# Nanobody replacements against an archaeal LysR family regulator

The target is a LysR family transcriptional regulator from Archaea, possibly a single domain of it.

Target sequence: MKLKPKFKLWLEMDGKPIIGEGKADLLMEIYETGSLSAAARNLNISYRHAHEMVSELNERCGMEIIATEVGGASGGGTRLTKKGRKLVESYLAMKDGLENWLESQTI

Starting nanobody, numbered sequentially along the chain: QVQLVESGGGLVQSGDSLRLSCTASGRTSSILTIGWYRQAPGKRRELVADILYGVRTRYADSVKGRFTISRDNTKDTVYLQMNSLKPEDTAVYYCNADDKDEDDPYWGKGTQVTVSS

Computed backbone of the complex, before any changes:
């Protein structure tokens, strides 16, 4: 029997959870699509749930991680701010580091 | 600091393909996003495509399905494959990189892409 270790990763600020795999996936979909509704569809979650995740993330960070109303004549959309892109990068870099370390381990 | 050098521009006909390259040098580990903007005469510089953390891409709607951005993991080089080129793709294409630590992004000098009818 061969066992493969796994982990769950989330980042906290001031003892509050900020971002785990679910929110990171949502932010990456927003980055790629520019649309909260498209991101929700791609992740198979309701728009209401996605909106709650965004609102919670902005509130807990005390800053805009996700912003709306970026567009011109074609209307607005949803985008990551620079702080949002930094947050996703931090999560992915830590996740990759942990995955690489686990791959070098024997159980 | 990061320096960005573009290459691969030129004159082509409608329907042709071109591949742009951007090589980054210097403190490249601080790069947050890297990609391409373009500016046509009399227009604002607009995002074409970029890569976040080397894994997630985004595209302007006008180029989706025709352009592909990619990265060479063994080099600090990002590519823009431009297929099915149209006259409206004519512009100066700039490599751009956001930095984790700096407020101002880095820009290349640009490479001209001209698509004739």
């Amino acid at each position: 029997m061969k066992l493969k270790p796994k982990f769950k990763l989330w980042l906290e600020m001031d003892g509050k959870p900020i971002i785990g795999e679910g929110k990171a996936d949502l932010l990456m979909e927003i980055y790629e699509t520019g649309s909260l509704s498209a991101a929700a569809r791609n992740l198979n979650i309701s728009y209401r749930h996605a909106h709650e995740m965004v609102s919670e993330l902005n509130e807990r960070c005390g800053m805009e991680i996700i912003a709306t109303e970026v567009g011109g004549a074609s209307g607005g959309g949803t985008r990551l701010t620079k702080k949002g892109r930094k947050l996703v990068e931090s999560y992915l870099a830590m996740k990759d580091g942990l995955e690489n370390w686990l791959e070098s381990q024997t159980i | 600091q990061v320096q960005l050098v573009e290459s691969g521009g030129g004159l082509v006909q409608s329907g042709d393909s071109l591949r742009l390259s951007c090589t980054a040098s210097g403190r490249t580990s601080s790069i947050l996003t890297i990609g391409w903007y373009r500016q046509a005469p009399g227009k604002r510089r607009e995002l074409v495509a970029d890569i976040l953390y080397g894994v997630r891409t985004r595209y302007a709607d006008s180029v989706k399905g025709r352009f592909t951005i990619s990265r060479d993991n063994t080099k600090d080089t990002v590519y823009l494959q431009m297929n099915s080129l149209k006259p409206e793709d004519t512009a100066v294409y700039y490599c751009n990189a956001d930095d984790k630590d700096e407020d101002d992004p880095y820009w290349g000098k640009g490479t001209q892409v001209t698509v004739s009818s």

All structures and binding changes here are computational predictions, not experimental observations.

## Step 1. K100Y

Does the nanobody replacement K100Y raise affinity over the parent, meaning the best design so far?

Result: No, predicted affinity falls sharply. K100 in CDR3 packs against target E89, forms a salt bridge with it, and makes a backbone hydrogen bond to target K86. The variant cannot be placed reliably, perhaps because tyrosine lacks the charge to pair with E89.

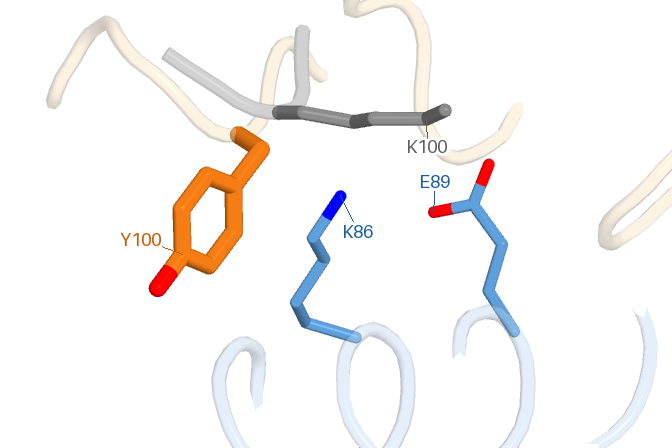
K100Y near target K86 and E89, with the old side chain gray, the new one orange and target residues blue. Throughout, dashed lines are the polar contacts of just the one model drawn; the discussion ignores those that don't recur across predictions.

## Step 2. I51F

Is I51F worth synthesizing for tighter binding?

Result: No, it is expected to bind far worse. I51 in CDR2 only grazes target Y31, and the variant has no dependable binding pose. So faint a contact does not explain the loss, though the larger ring may disturb the nanobody's own packing.

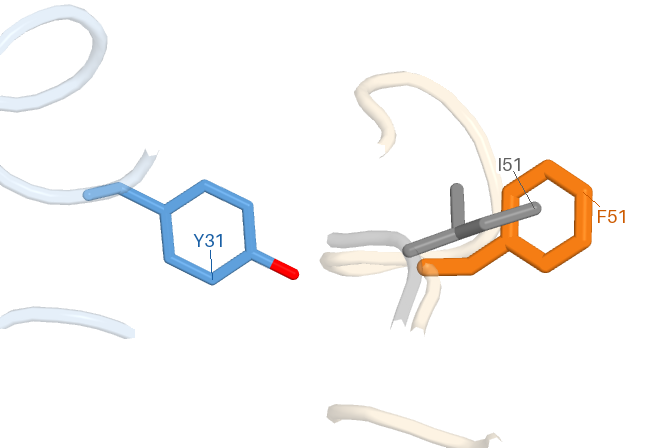
I51F beside target Y31.

## Step 3. Y53A

Is the Y53A variant a poorer binder than the parent?

Result: No, it is a much better binder in the model and becomes the parent. Y53 in CDR2 lies against target E89, L92, A93 and D96, hydrogen bonding to D96. Alanine keeps only the E89 contact, but nanobody R58 gains a hydrogen bond to target Y31, and nanobody D98 a salt bridge to target K82. Removing the ring may let the whole nanobody seat better.

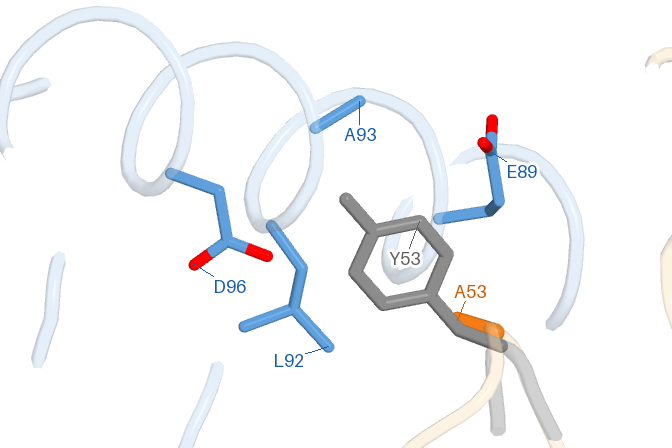
Y53A with target E89, L92, A93 and D96.

## Step 4. K100R

Is K100R a gain-of-affinity replacement?

Result: No, it reduces predicted affinity. Arginine preserves the salt bridge to target E89 and the backbone hydrogen bond to target K86, but loses lysine's packing against E89. Since tyrosine fares worse still, both charge and shape seem to matter here.

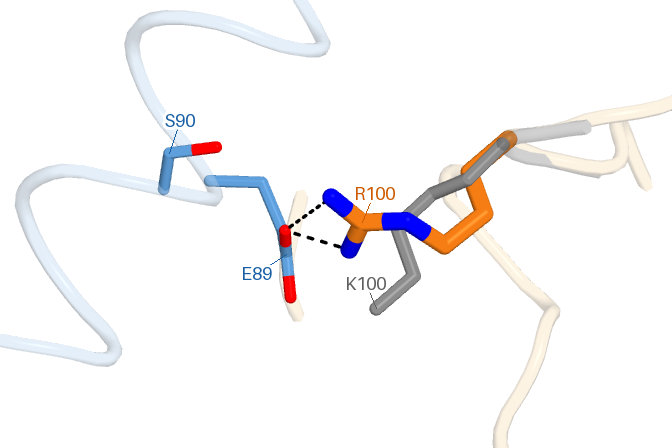
K100R with target E89 and S90.

## Step 5. L52S

Is L52S worth making if the goal is a tighter complex?

Result: No, predicted binding is far weaker. L52 in CDR2 nestles against target Y31, R85 and V88, whereas the serine variant finds no convincing pose. A small, polar side chain probably leaves this largely nonpolar patch unfilled.

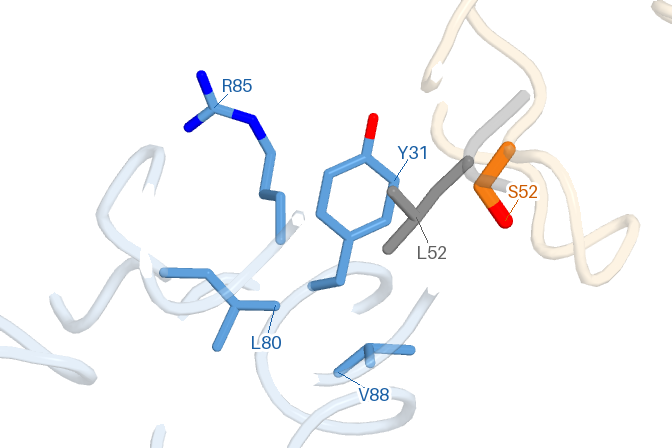
L52S laid onto the parent's pose, with target Y31, L80, R85 and V88.

## Step 6. D99W

Does D99W make a poorer binder than the parent?

Result: No, the two are computed to be about equivalent, so the parent stays. Position 99 in CDR3 keeps its backbone hydrogen bond to target K82, which needs no particular side chain. Nearby, nanobody K100 trades its backbone hydrogen bond to target K86 for packing on that residue and a hydrogen bond to target S90.

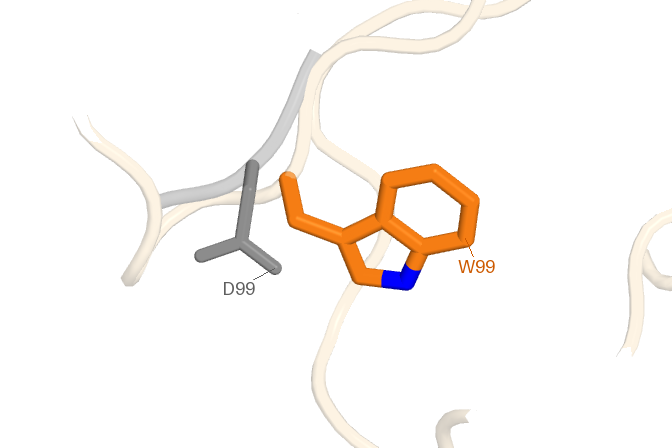
D99W, with no target residue close enough to draw.

## Step 7. R56Y

Does R56Y bring a gain in affinity?

Result: No, modelled affinity drops. R56 in CDR2 packs on target M28 and E32 and forms salt bridges with target E29 and E32. Tyrosine gives up the charge pairing while extending its packing to target Y31 and L92. Elsewhere, nanobody R58 loses contact with target E32, and nanobody D98 its salt bridge to target K82, suggesting that the ring shifts the interface.

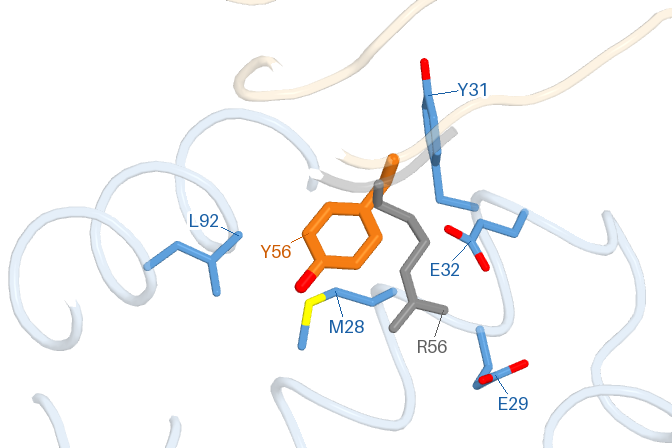
R56Y among target M28, E29, Y31, E32 and L92.

## Step 8. D98E

Would D98E be worth synthesizing to tighten binding?

Result: Yes, it is predicted to bind better and becomes the parent. D98 in CDR3 forms salt bridges with target K82 and R85. Glutamate keeps the bridge to R85 and packs against K82 instead. Its extra methylene may give a more comfortable reach to this basic stretch of helix.

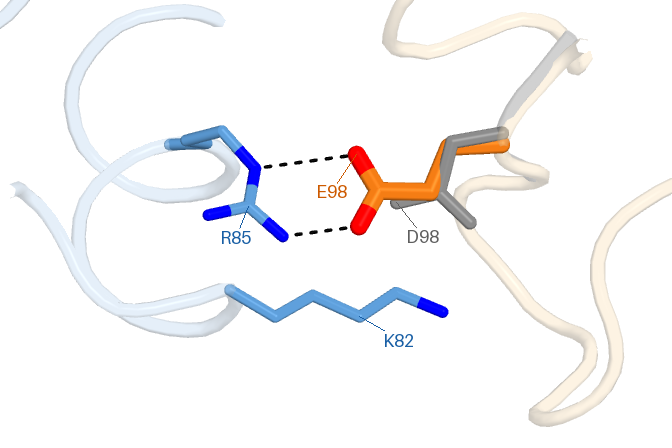
D98E with target K82 and R85.

## Step 9. R56D

Is the R56D variant a weaker binder than the parent?

Result: Yes, much weaker by prediction, with no trustworthy pose. In the current parent, R56 rests on target M28, Y31 and E32 and pairs with the charges of E29 and E32. Aspartate would bring a negative charge toward these glutamates, so repulsion is a likely cause.

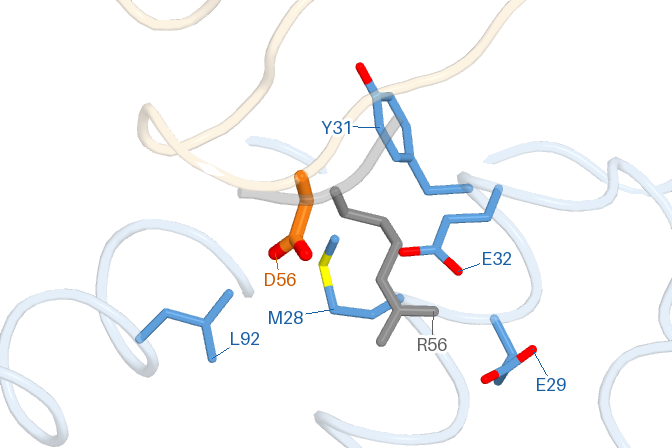
R56D among target M28, E29, Y31, E32 and L92.

## Step 10. R58Y

Does R58Y improve affinity?

Result: No, computed affinity is greatly reduced. R58 in CDR2 hydrogen bonds to target Y31 and packs on Y31 and E32. Tyrosine retains only the Y31 packing, and nanobody R56 loses its salt bridge to target E29. Arginine's long, flexible hydrogen-bond donor appears to suit this acidic neighborhood better than a rigid ring.

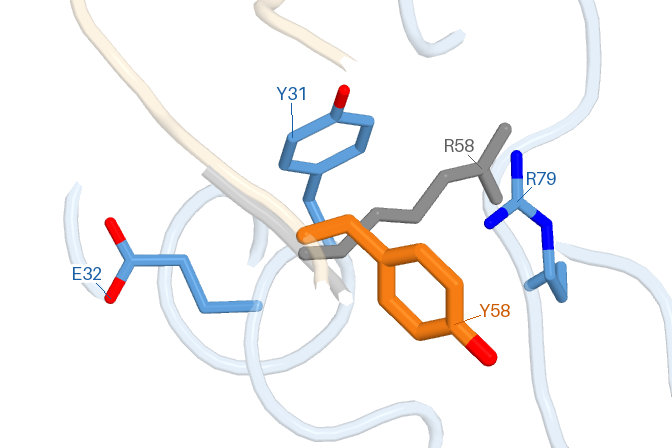
R58Y with target Y31, E32 and R79.

## Step 11. L52F

Is L52F a good candidate to synthesize for stronger binding?

Result: No, it is expected to bind worse. Phenylalanine touches target Y31, R85 and V88 just as leucine does, but nanobody L32 loses its packing on target K82. The ring has suitable nonpolar chemistry, yet its bulk may nudge the partners out of their best fit.

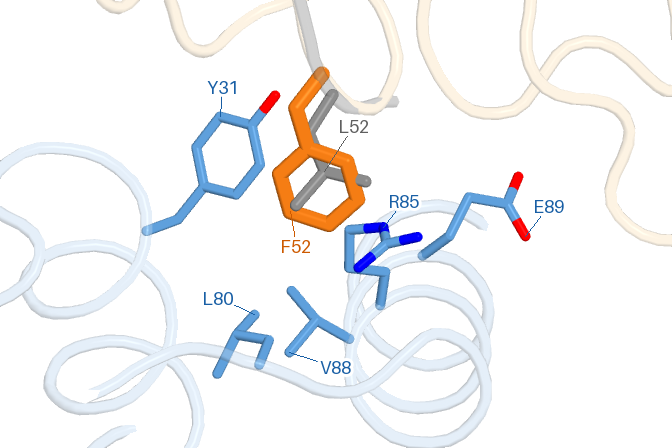
L52F with target Y31, L80, R85, V88 and E89.

## Step 12. D99Y

Does the D99Y variant bind more poorly than the parent?

Result: No, predicted binding is about the same, and the parent is kept. The backbone hydrogen bond to target K82 fades to a glancing contact, while nanobody K100 gains packing on target K86 and a hydrogen bond to target S90. As with tryptophan, the side chain at 99 seems to contribute little.

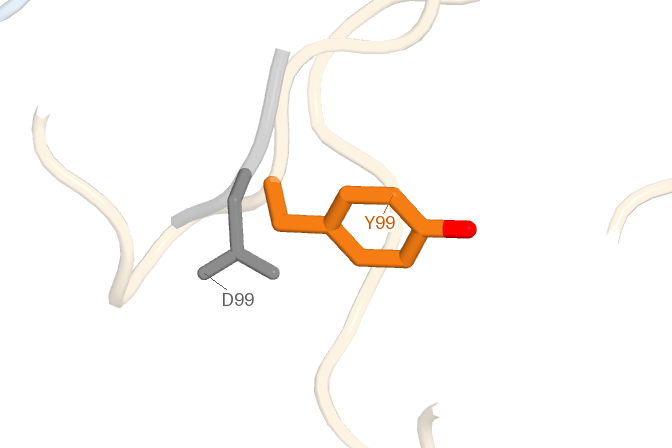
D99Y, with no target residue near enough to show.

## Step 13. D50F

Is D50F an affinity-enhancing replacement?

Result: No, the model predicts a large loss and cannot settle on a pose. D50 in CDR2 hydrogen bonds to target Y31. Phenylalanine cannot make that bond and may also crowd the target tyrosine.

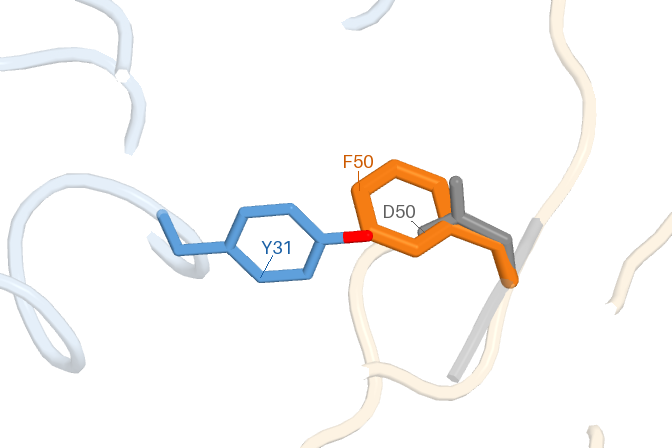
D50F laid onto the parent's pose, beside target Y31.

## Step 14. R56V

Does R56V merit synthesis when the goal is tighter binding?

Result: Yes, predicted binding improves, and this variant becomes the parent. Valine keeps the packing on target M28, Y31 and E32 while giving up the salt bridges to E29 and E32. Positive charge is therefore dispensable here. Compact, nonpolar valine plausibly fits the patch without tyrosine's bulk or aspartate's repulsion.

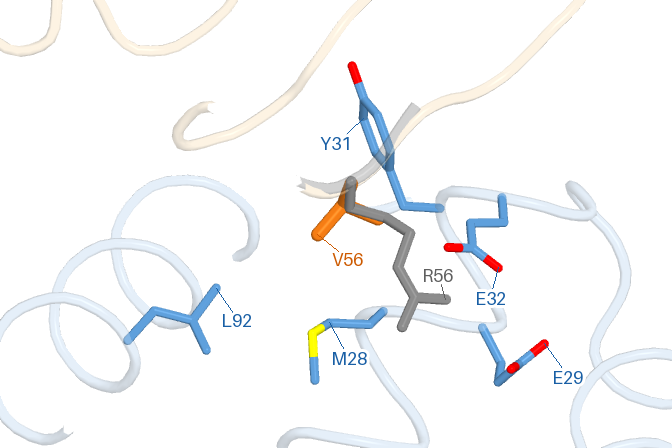
R56V among target M28, E29, Y31, E32 and L92.

## Step 15. L52N

Is the L52N variant a poorer binder than its parent?

Result: Yes, far poorer in the model, and its placement is unreliable. Asparagine is close to leucine in size, but offers a polar amide where leucine packs on target Y31, R85 and V88. Taken with serine and phenylalanine, this suggests that the site needs a nonpolar side chain of moderate size.

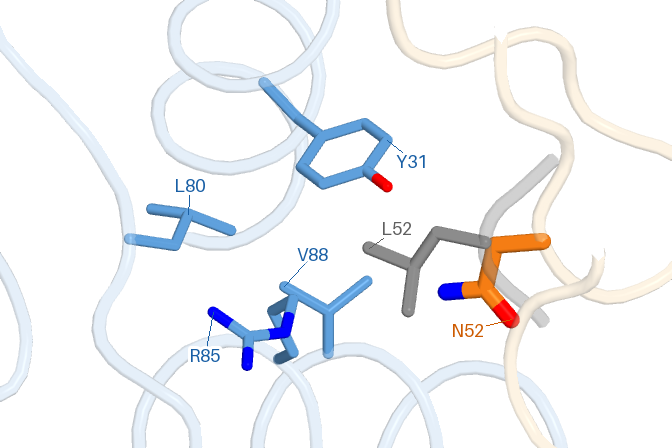
L52N laid onto the parent's pose, with target Y31, L80, R85 and V88.

## Step 16. T57V

Does T57V increase affinity?

Result: No, predicted affinity is essentially unchanged, and threonine stays. T57 in CDR2 just brushes target Y31 and E32, and valine brushes only E32. Swapping a hydroxyl for a methyl probably matters little at so peripheral a position.

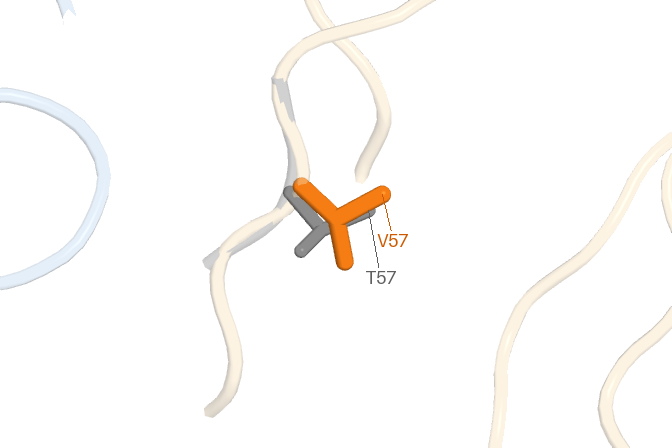
T57V, with no target residue close enough to draw.

## Step 17. L32Y

Is L32Y worth making in pursuit of tighter binding?

Result: No, it is expected to bind much worse. L32 in CDR1 lies along a target helix, against K82, R85, K86 and E89. Tyrosine keeps all but K82. Nanobody E98 also loses its packing on that lysine, and nanobody D99 its backbone hydrogen bond to it, so the larger ring may pry CDR3 away.

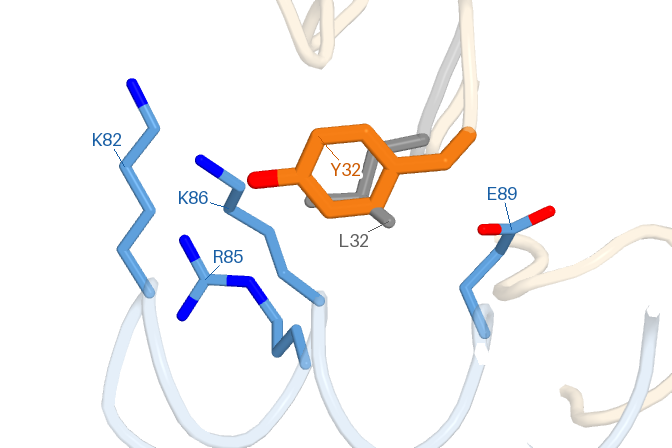
L32Y with target K82, R85, K86 and E89.

## The best design and what the target wants

The best design carries Y53A, R56V and D98E. It has a confidently modelled interface and is predicted to bind far better than the starting nanobody.

Final sequence: QVQLVESGGGLVQSGDSLRLSCTASGRTSSILTIGWYRQAPGKRRELVADILAGVVTRYADSVKGRFTISRDNTKDTVYLQMNSLKPEDTAVYYCNAEDKDEDDPYWGKGTQVTVSS

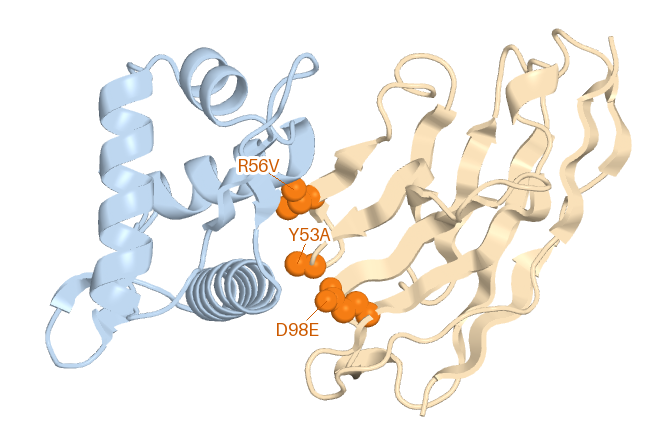
The final complex, with the target pale blue, the nanobody pale orange and the side chains that differ from the start as orange spheres.

Around target M28, Y31, E32 and V88, the predictions favor a close fit from CDR2: leucine at nanobody position 52, compact valine at 56, and D50 and R58 to hydrogen bond with target Y31. Small alanine is preferred to tyrosine at 53, despite touching less of the target.

Along the target helix bearing K82, R85, K86 and E89, they favor nanobody L32 for packing and complementary charges from CDR3, with E98 facing target R85 and K100 facing target E89. Nanobody D99 and E102 add backbone hydrogen bonds to target K82. Positions 57 and 99 tolerate the replacements tried, without benefit.

The predictions argue against aromatic rings at nanobody positions 32, 50 to 53, 56, 58 and 100. They also disfavor polar residues at 52, arginine in place of lysine at 100, and negative charge at 56 beside the target's glutamates.